A valine at the end of a strand marks the binding site on the target, an archaeal protein containing a peptidase S24/S26A/S26B/S26C domain. The binder, an 88-residue miniprotein, lays its C-terminal strand alongside that strand, while its first and third helices flank the pairing. Every structure and binding effect described here is computed, not measured.

Target sequence: MAQIQAVIVGESMSPTLADGQMVIFSTPEERKPSPNDIVLFSHPYKRMNLVKRISHITDEGKYFMVGDNSDLLSSEDSHNFGPIAGEKIMGVLRETD

Starting binder sequence: SNALDLEEAGNIIELLMSAREKEGGGPREEEEYYRKAKENIDEEAEEVLKELREKLDPKEFKRIERAIRIAVKAFKSSDMPVIIVFAQ

Modelled complex:
Amino acid sequence: MAQIQAVIVGESMSPTLADGQMVIFSTPEERKPSPNDIVLFSHPYKRMNLVKRISHITDEGKYFMVGDNSDLLSSEDSHNFGPIAGEKIMGVLRETD
Amino acid sequence: SNALDLEEAGNIIELLMSAREKEGGGPREEEEYYRKAKENIDEEAEEVLKELREKLDPKEFKRIERAIRIAVKAFKSSDMPVIIVFAQ
């Protein structure tokens, strides 16, 4: 079983994911991350786990993370801390229909 | 949000994740580990919540409290790790 249950805290993925929502992620070994996937990953320098959408993969093979909430002036994503190395990604949620 | 306050919420994440990582040995030892973890998680969660109430503003505390209680309930009803994930 290659799954992680997660409770979402915050609004940066609204309306796609709601505050308090329970989500199940698949591990990257079961499913490789790709653009438009929602991913669970480790913050590069704080002790916290984040959820964001992959905007694109950089020329260096890193993942540029963005939030879905257009109403926020800023969010804790790759605009703040840069693109994320793949080994930081712990879970993938494929965008379904 | 205050980085220190998020780090303390992250300690609950590490506690719930570490329940999975501490599974070793055979099925009997794993079953006993989860039983003990389920017995302890309520007290540990209340200790963390008491501390967070003093450090977070009321709105942020309510949000994190709700998430911790959902995660504890999910952990107690399954043998699956549960984490708190931030959409900040």

Each variant is built on and compared with the template, the best design so far. Mutated residues belong to the binder, and the partners they touch belong to the target.

The first variant has leucine in place of Ile13, which has no steady partner, and glutamine in place of Ile84, which rests on the target's Val9. Against the target, these mutations make for a far worse predicted binder. No reliable pose emerges, so the cause is uncertain, though a polar amide would be a poor cover for valine.

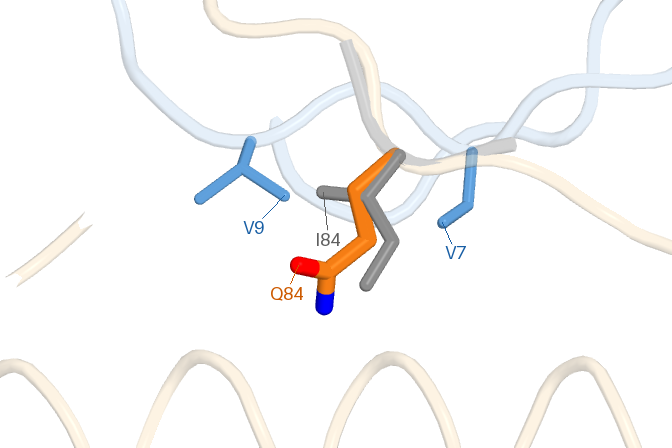
Glutamine in place of Ile84 near the target's Val7 and Val9, with the old side chain gray, the new one orange and target residues blue. These views use one predicted model apiece and draw its polar contacts as dashes; the text follows the consensus of the predictions, so the two can differ.

Lysine in place of Arg66, which forms a salt bridge with the target's Asp19 and hydrogen-bonds to its backbone, comes with asparagine in place of Asp79, a loop residue without steady contacts. The pair boosts predicted binding and enters the template. Lysine keeps the salt bridge alone and asparagine gains no partner, so the contacts leave the improvement unexplained.

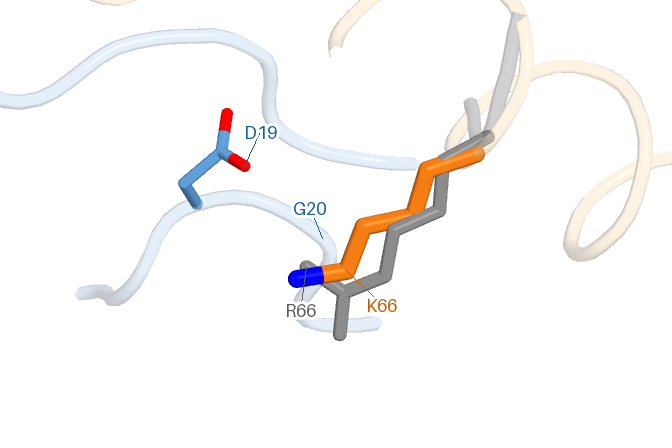
Lysine in place of Arg66, with the target's Asp19 and Gly20.

Histidine goes in place of Ala67, which grazes the target's Val7 and Val9, and serine in place of Met80, which lies against Gln5. With these installed, the binder is expected to prove far inferior. Histidine packs on both valines and hydrogen-bonds to Asp19, but the binder's Arg63 and Ile64 lose packing, and serine scarcely reaches Gln5. The ring may wedge the third helix away.

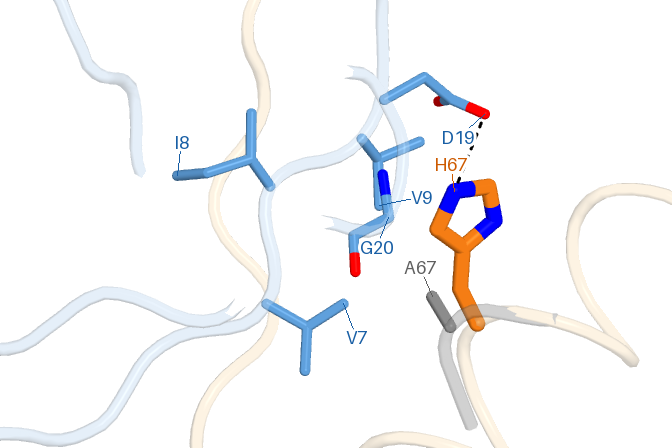
Histidine in place of Ala67, with the target's Val7, Val9 and Asp19.

Phenylalanine in place of Ile84, which covers the target's Val7 and Val9, accompanies valine in place of Ala87, which fits against Gly10 and Met13 and makes backbone bonds to Val9, Glu11 and Ser12. As long as both are included, the binder is predicted to fall far short of the template. The model finds no dependable pose; either larger side chain might obstruct strand pairing.

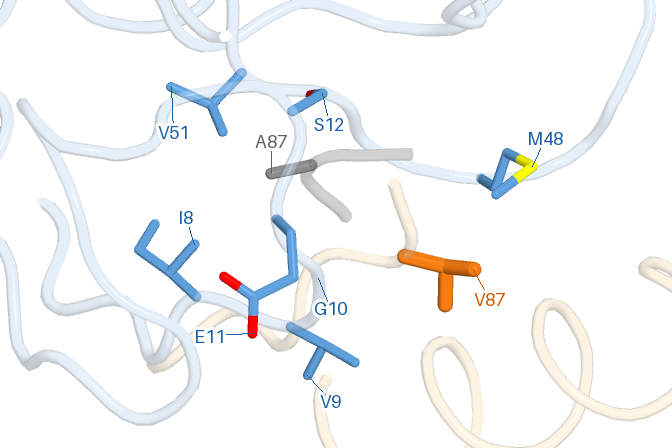
Valine in place of Ala87, laid onto the earlier design's pose beside the target's Val9, Gly10, Glu11 and Ser12.

Serine in place of Gly10 and proline in place of Arg20 alter binder positions with no steady target contact. They make for a better binder in the calculation, and both are carried forward. Neither gains a partner, although the binder's Lys66 now bonds to the backbone of the target's Asp19. The benefit may be internal, since serine is less flexible than glycine and proline stiffens loops.

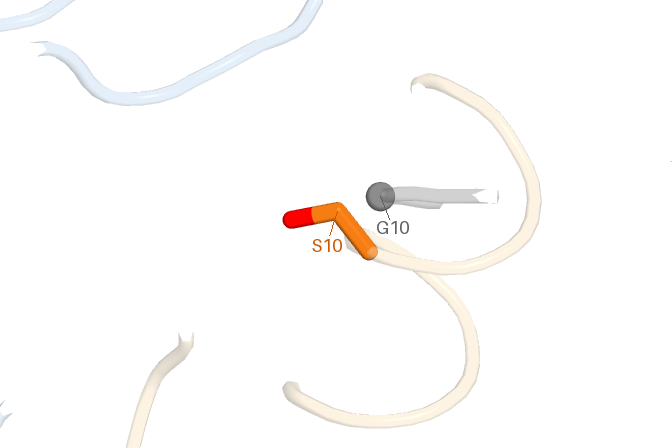
Serine in place of Gly10, with no target residue close enough to be drawn.

Histidine in place of Ala67, at the fringe of the target's Val7 and Val9, returns with threonine in place of Ile70, which packs on Val7 and Gly20. Together they sharply reduce modelled binding. Histidine again adds contacts, threonine loses Gly20, and the binder's Arg63 again loses its packing. The repetition suggests crowding at position 67, though histidine is never tested alone.

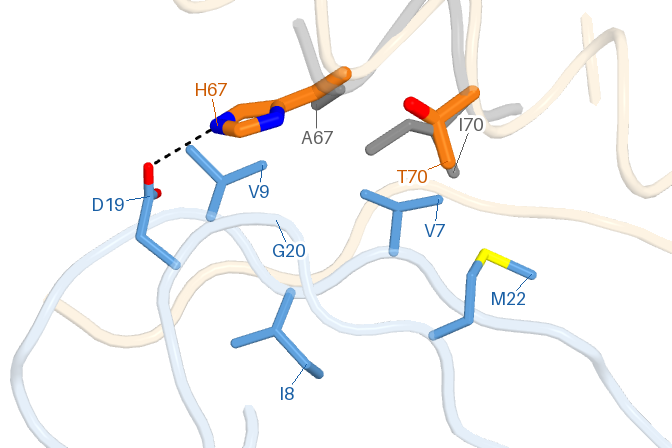
Histidine in place of Ala67 and threonine in place of Ile70, with the target's Val7, Val9, Asp19 and Gly20.

Three mutations cluster around the target's Gln5: valine in place of Ala74 and serine in place of Pro81, both of which only brush it, and phenylalanine in place of Val82, which packs against it. The resulting binder is predicted to be much inferior. The ring spreads onto Ala6, Val7 and Met22, but the binder loses Ser78's hydrogen bond to Gln5 and Arg63's salt bridge to Asp19. Added bulk perhaps displaces the helix.

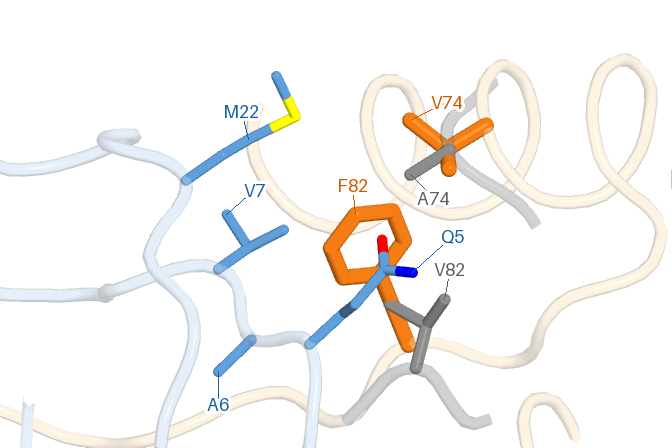
Phenylalanine in place of Val82 and valine in place of Ala74, with the target's Gln5, Val7 and Met22.

Methionine is put in place of Glu7, which touches the target's Lys46 and bonds to the Arg47 backbone, and in place of Gln88, whose backbone binds Ser12, Lys52 and Glu76. This variant is expected to underperform the template. Position 88 keeps its bonds and adds packing on Met48, whereas position 7 trades its hydrogen bond for packing. Removing an acid beside two basic residues is a plausible cost.

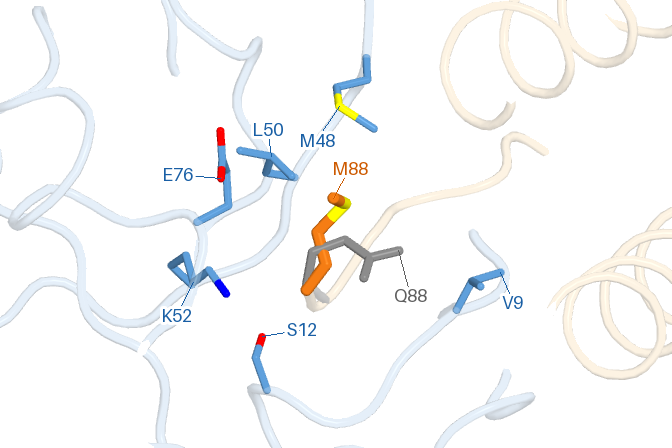
Methionine in place of Gln88, with the target's Ser12, Met48, Lys52 and Glu76.

Aspartate in place of Glu7, beside the target's Lys46 and Arg47, joins threonine in place of Val82, on Gln5, and tryptophan in place of Val85, which sits among Ala6, Leu40, Asn49, Leu50 and Val51. These make for a much worse predicted binder. Aspartate loses the Arg47 bond, while threonine gains one to Gln5. Tryptophan reaches Phe41 and Met90, but the binder's Ile83 comes off Ala6 and Leu40, suggesting an overfilled pocket.

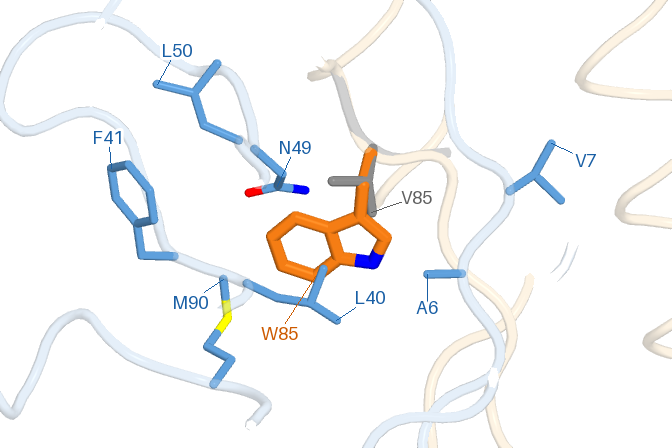
Tryptophan in place of Val85, with the target's Ala6, Leu40, Phe41 and Met90.

Glutamate in place of Asn11, which touches the target's Arg47 and bonds to its backbone, is paired with glycine in place of Ser77, which has no steady partner. They leave predicted binding essentially unaltered, and the template stands. A salt bridge to Arg47 replaces the earlier contacts, apparently an even exchange.

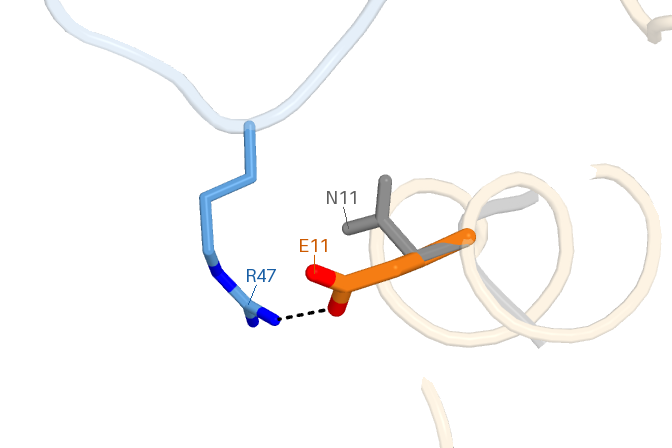
Glutamate in place of Asn11, with the target's Arg47.

Another variant carries lysine in place of Glu7, next to the target's Lys46 and Arg47; phenylalanine in place of Ala74, just touching Gln5 and Met22; and valine in place of Ile83, which packs on Ile4, Ala6 and Leu40. It proves an inferior binder in the model. Phenylalanine settles on Met22, valine loses Leu40, and lysine lies against Arg47 without the hydrogen bond. Charge repulsion may contribute.

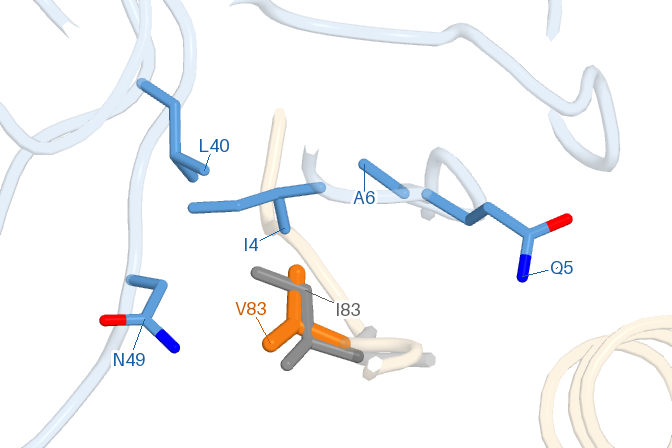
Valine in place of Ile83, with the target's Ile4, Ala6 and Leu40.

Valine in place of Ile70, over the target's Val7 and Gly20, comes with glutamine in place of Phe86, over Val9 and Met48. With both included, the binder is predicted to trail the template. Valine exchanges Gly20 for Met22, and glutamine keeps the backbone pairing but releases Val9, probably leaving that nonpolar surface less well covered.

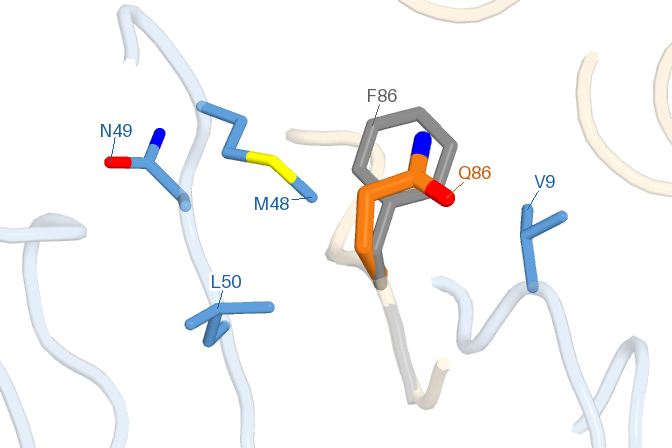
Glutamine in place of Phe86, with the target's Val9 and Met48.

Lysine goes in place of Arg63, which packs on the target's Val9 and forms salt bridges with Glu11 and Asp19, and leucine in place of Ile83, on Ile4, Ala6 and Leu40. The pair makes for a practically unchanged predicted binder and is not retained. Lysine hardly reaches either acid, and leucine packs only on Ile4, though its backbone stays paired. The lost contacts seem dispensable here.

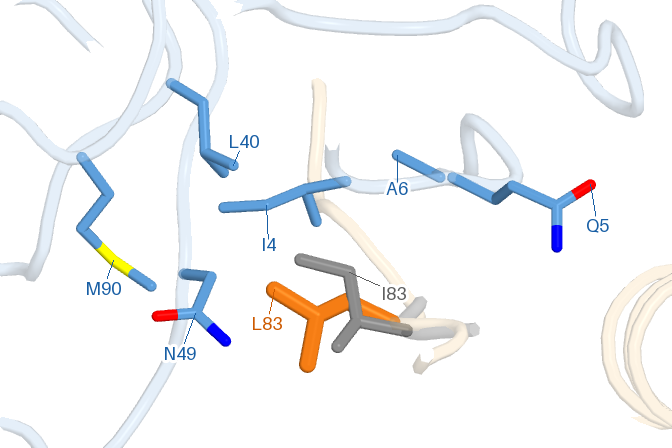
Leucine in place of Ile83, with the target's Ile4, Ala6 and Leu40.

Arginine in place of Lys66, bonded to the backbone of the target's Asp19, accompanies asparagine in place of Val85, in the Leu40 pocket, and arginine in place of Phe86, on Val9 and Met48. The combination greatly reduces computed binding. Arg66 bridges to Asp19, but Asn85 loses Ala6, Leu40 and Asn49, and Arg86 loses Val9 and the backbone bond to Val51. Polar groups are probably costly on this nonpolar surface.

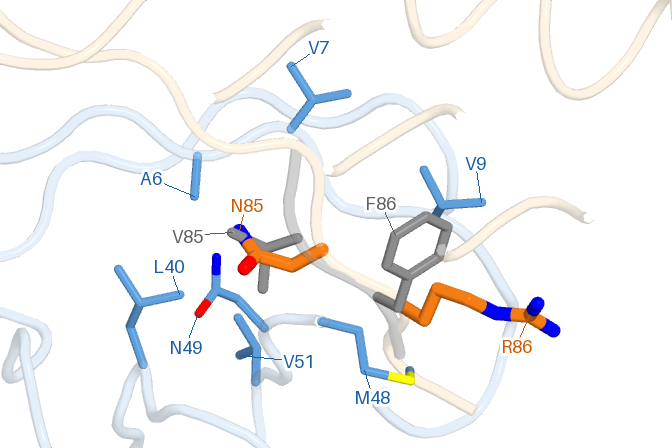
Asparagine in place of Val85 and arginine in place of Phe86, with the target's Val9, Leu40, Met48 and Val51.

Methionine in place of Lys66 and asparagine in place of Ile70 change residues that hold the target's Asp19 backbone and its Val7 and Gly20, respectively. With these installed, the binder is expected to prove inferior. Methionine finds no steady partner and asparagine only skims the surface, so the third helix seems to lose both polar and nonpolar support.

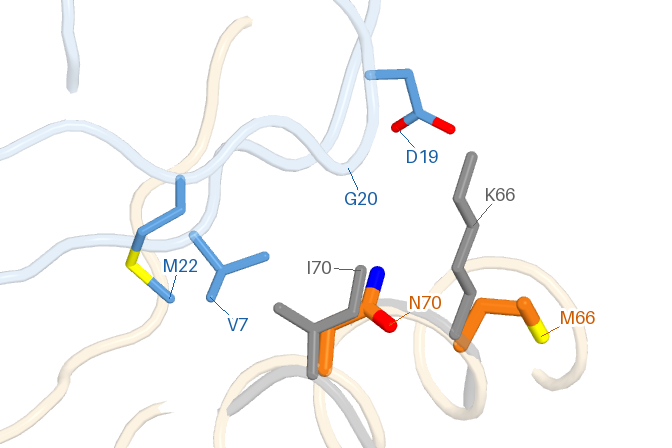
Asparagine in place of Ile70 and methionine in place of Lys66, with the target's Val7, Asp19 and Gly20.

Aspartate in place of Glu7, which meets the target's Lys46 and Arg47, now joins leucine in place of Phe86, which meets Val9 and Met48. The variant is predicted to underperform the template badly. Leucine keeps the ring's partners, but aspartate loses the Arg47 hydrogen bond, and the binder's Arg63 and Lys66 lose polar links to Asp19. These changes do not readily explain so large a drop.

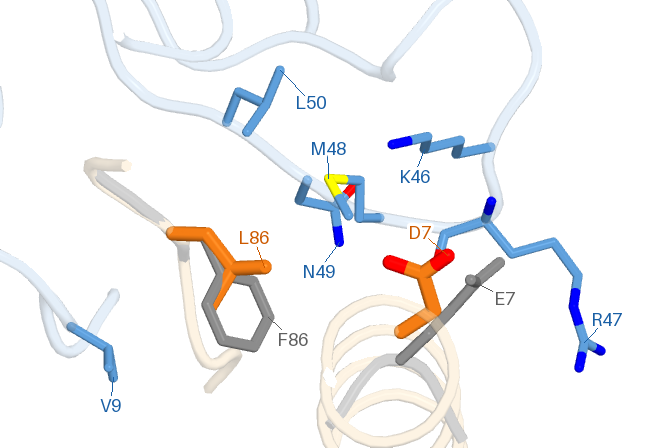
Leucine in place of Phe86 and aspartate in place of Glu7, with the target's Val9, Arg47 and Met48.

Methionine in place of Glu7, bonded to the target's Arg47, is combined with tyrosine in place of Val82, on Gln5, and isoleucine in place of Val85, in the Leu40 pocket. They make for a far worse modelled binder. Methionine loses the bond, tyrosine bonds to Gln5 and reaches Ala6 and Met22, and isoleucine adds Ile8 and Phe25. The binder's Arg63 meanwhile loses its packing, so a bulkier strand may be disturbing the neighbouring helix.

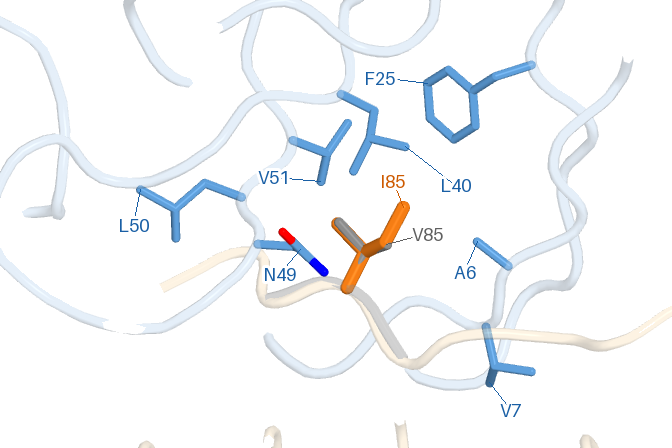
Isoleucine in place of Val85, with the target's Ala6, Phe25, Leu40 and Val51.

Proline in place of Ala19, a loop residue without steady contacts, comes with valine in place of Ile83 and alanine in place of Val85, which both pack on the target's Ala6 and Leu40. These mutations boost predicted binding and are kept. Val83 retains its partners, while Ala85 packs only on Val51 but preserves the backbone pairing. Smaller side chains may let the strand seat more easily, or proline may steady the fold; no variant separates these effects.

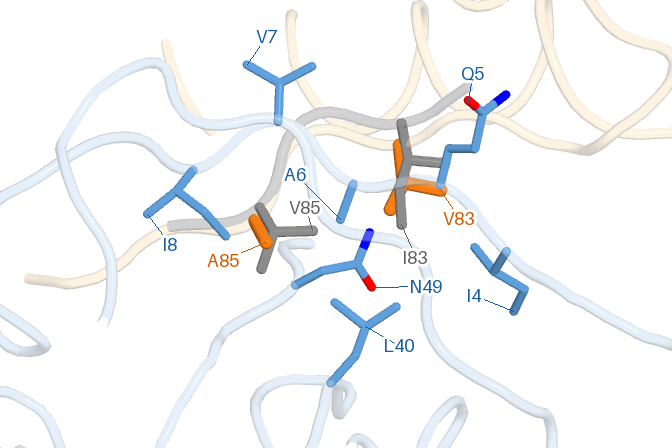
Alanine in place of Val85 and valine in place of Ile83, with the target's Ile4, Ala6 and Leu40.

This variant is the best overall, predicted to bind far better than the starting design through a confidently modelled interface.

Final binder sequence: SNALDLEEASNIIELLMSPPEKEGGGPREEEEYYRKAKENIDEEAEEVLKELREKLDPKEFKRIEKAIRIAVKAFKSSNMPVVIAFAQ

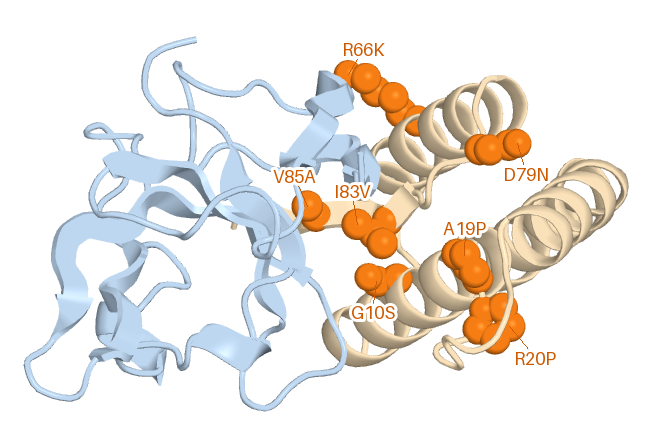
The final complex, with the target pale blue, the binder pale orange and side chains that differ from the start shown as orange spheres.

The predictions favor a binder whose residues 81 to 88 pair through their backbone with the target's Gln5 to Ser12 stretch and with Asn49 and Val51. They favor compact nonpolar side chains at binder positions 82, 83, 85 and 87, with isoleucine at 84 and phenylalanine at 86 covering the target's Val9. On the helices, they favor alanine at 67, isoleucine at 70, lysine at 66 facing the target's Asp19, and glutamate at 7 beside its Lys46 and Arg47. Because mutations always come in groups, each preference is an inference. The computed pattern nonetheless argues against added bulk at 67, 82 and 85, and against polar replacements at 70 and 84 to 86, even where a substitution brings new contacts.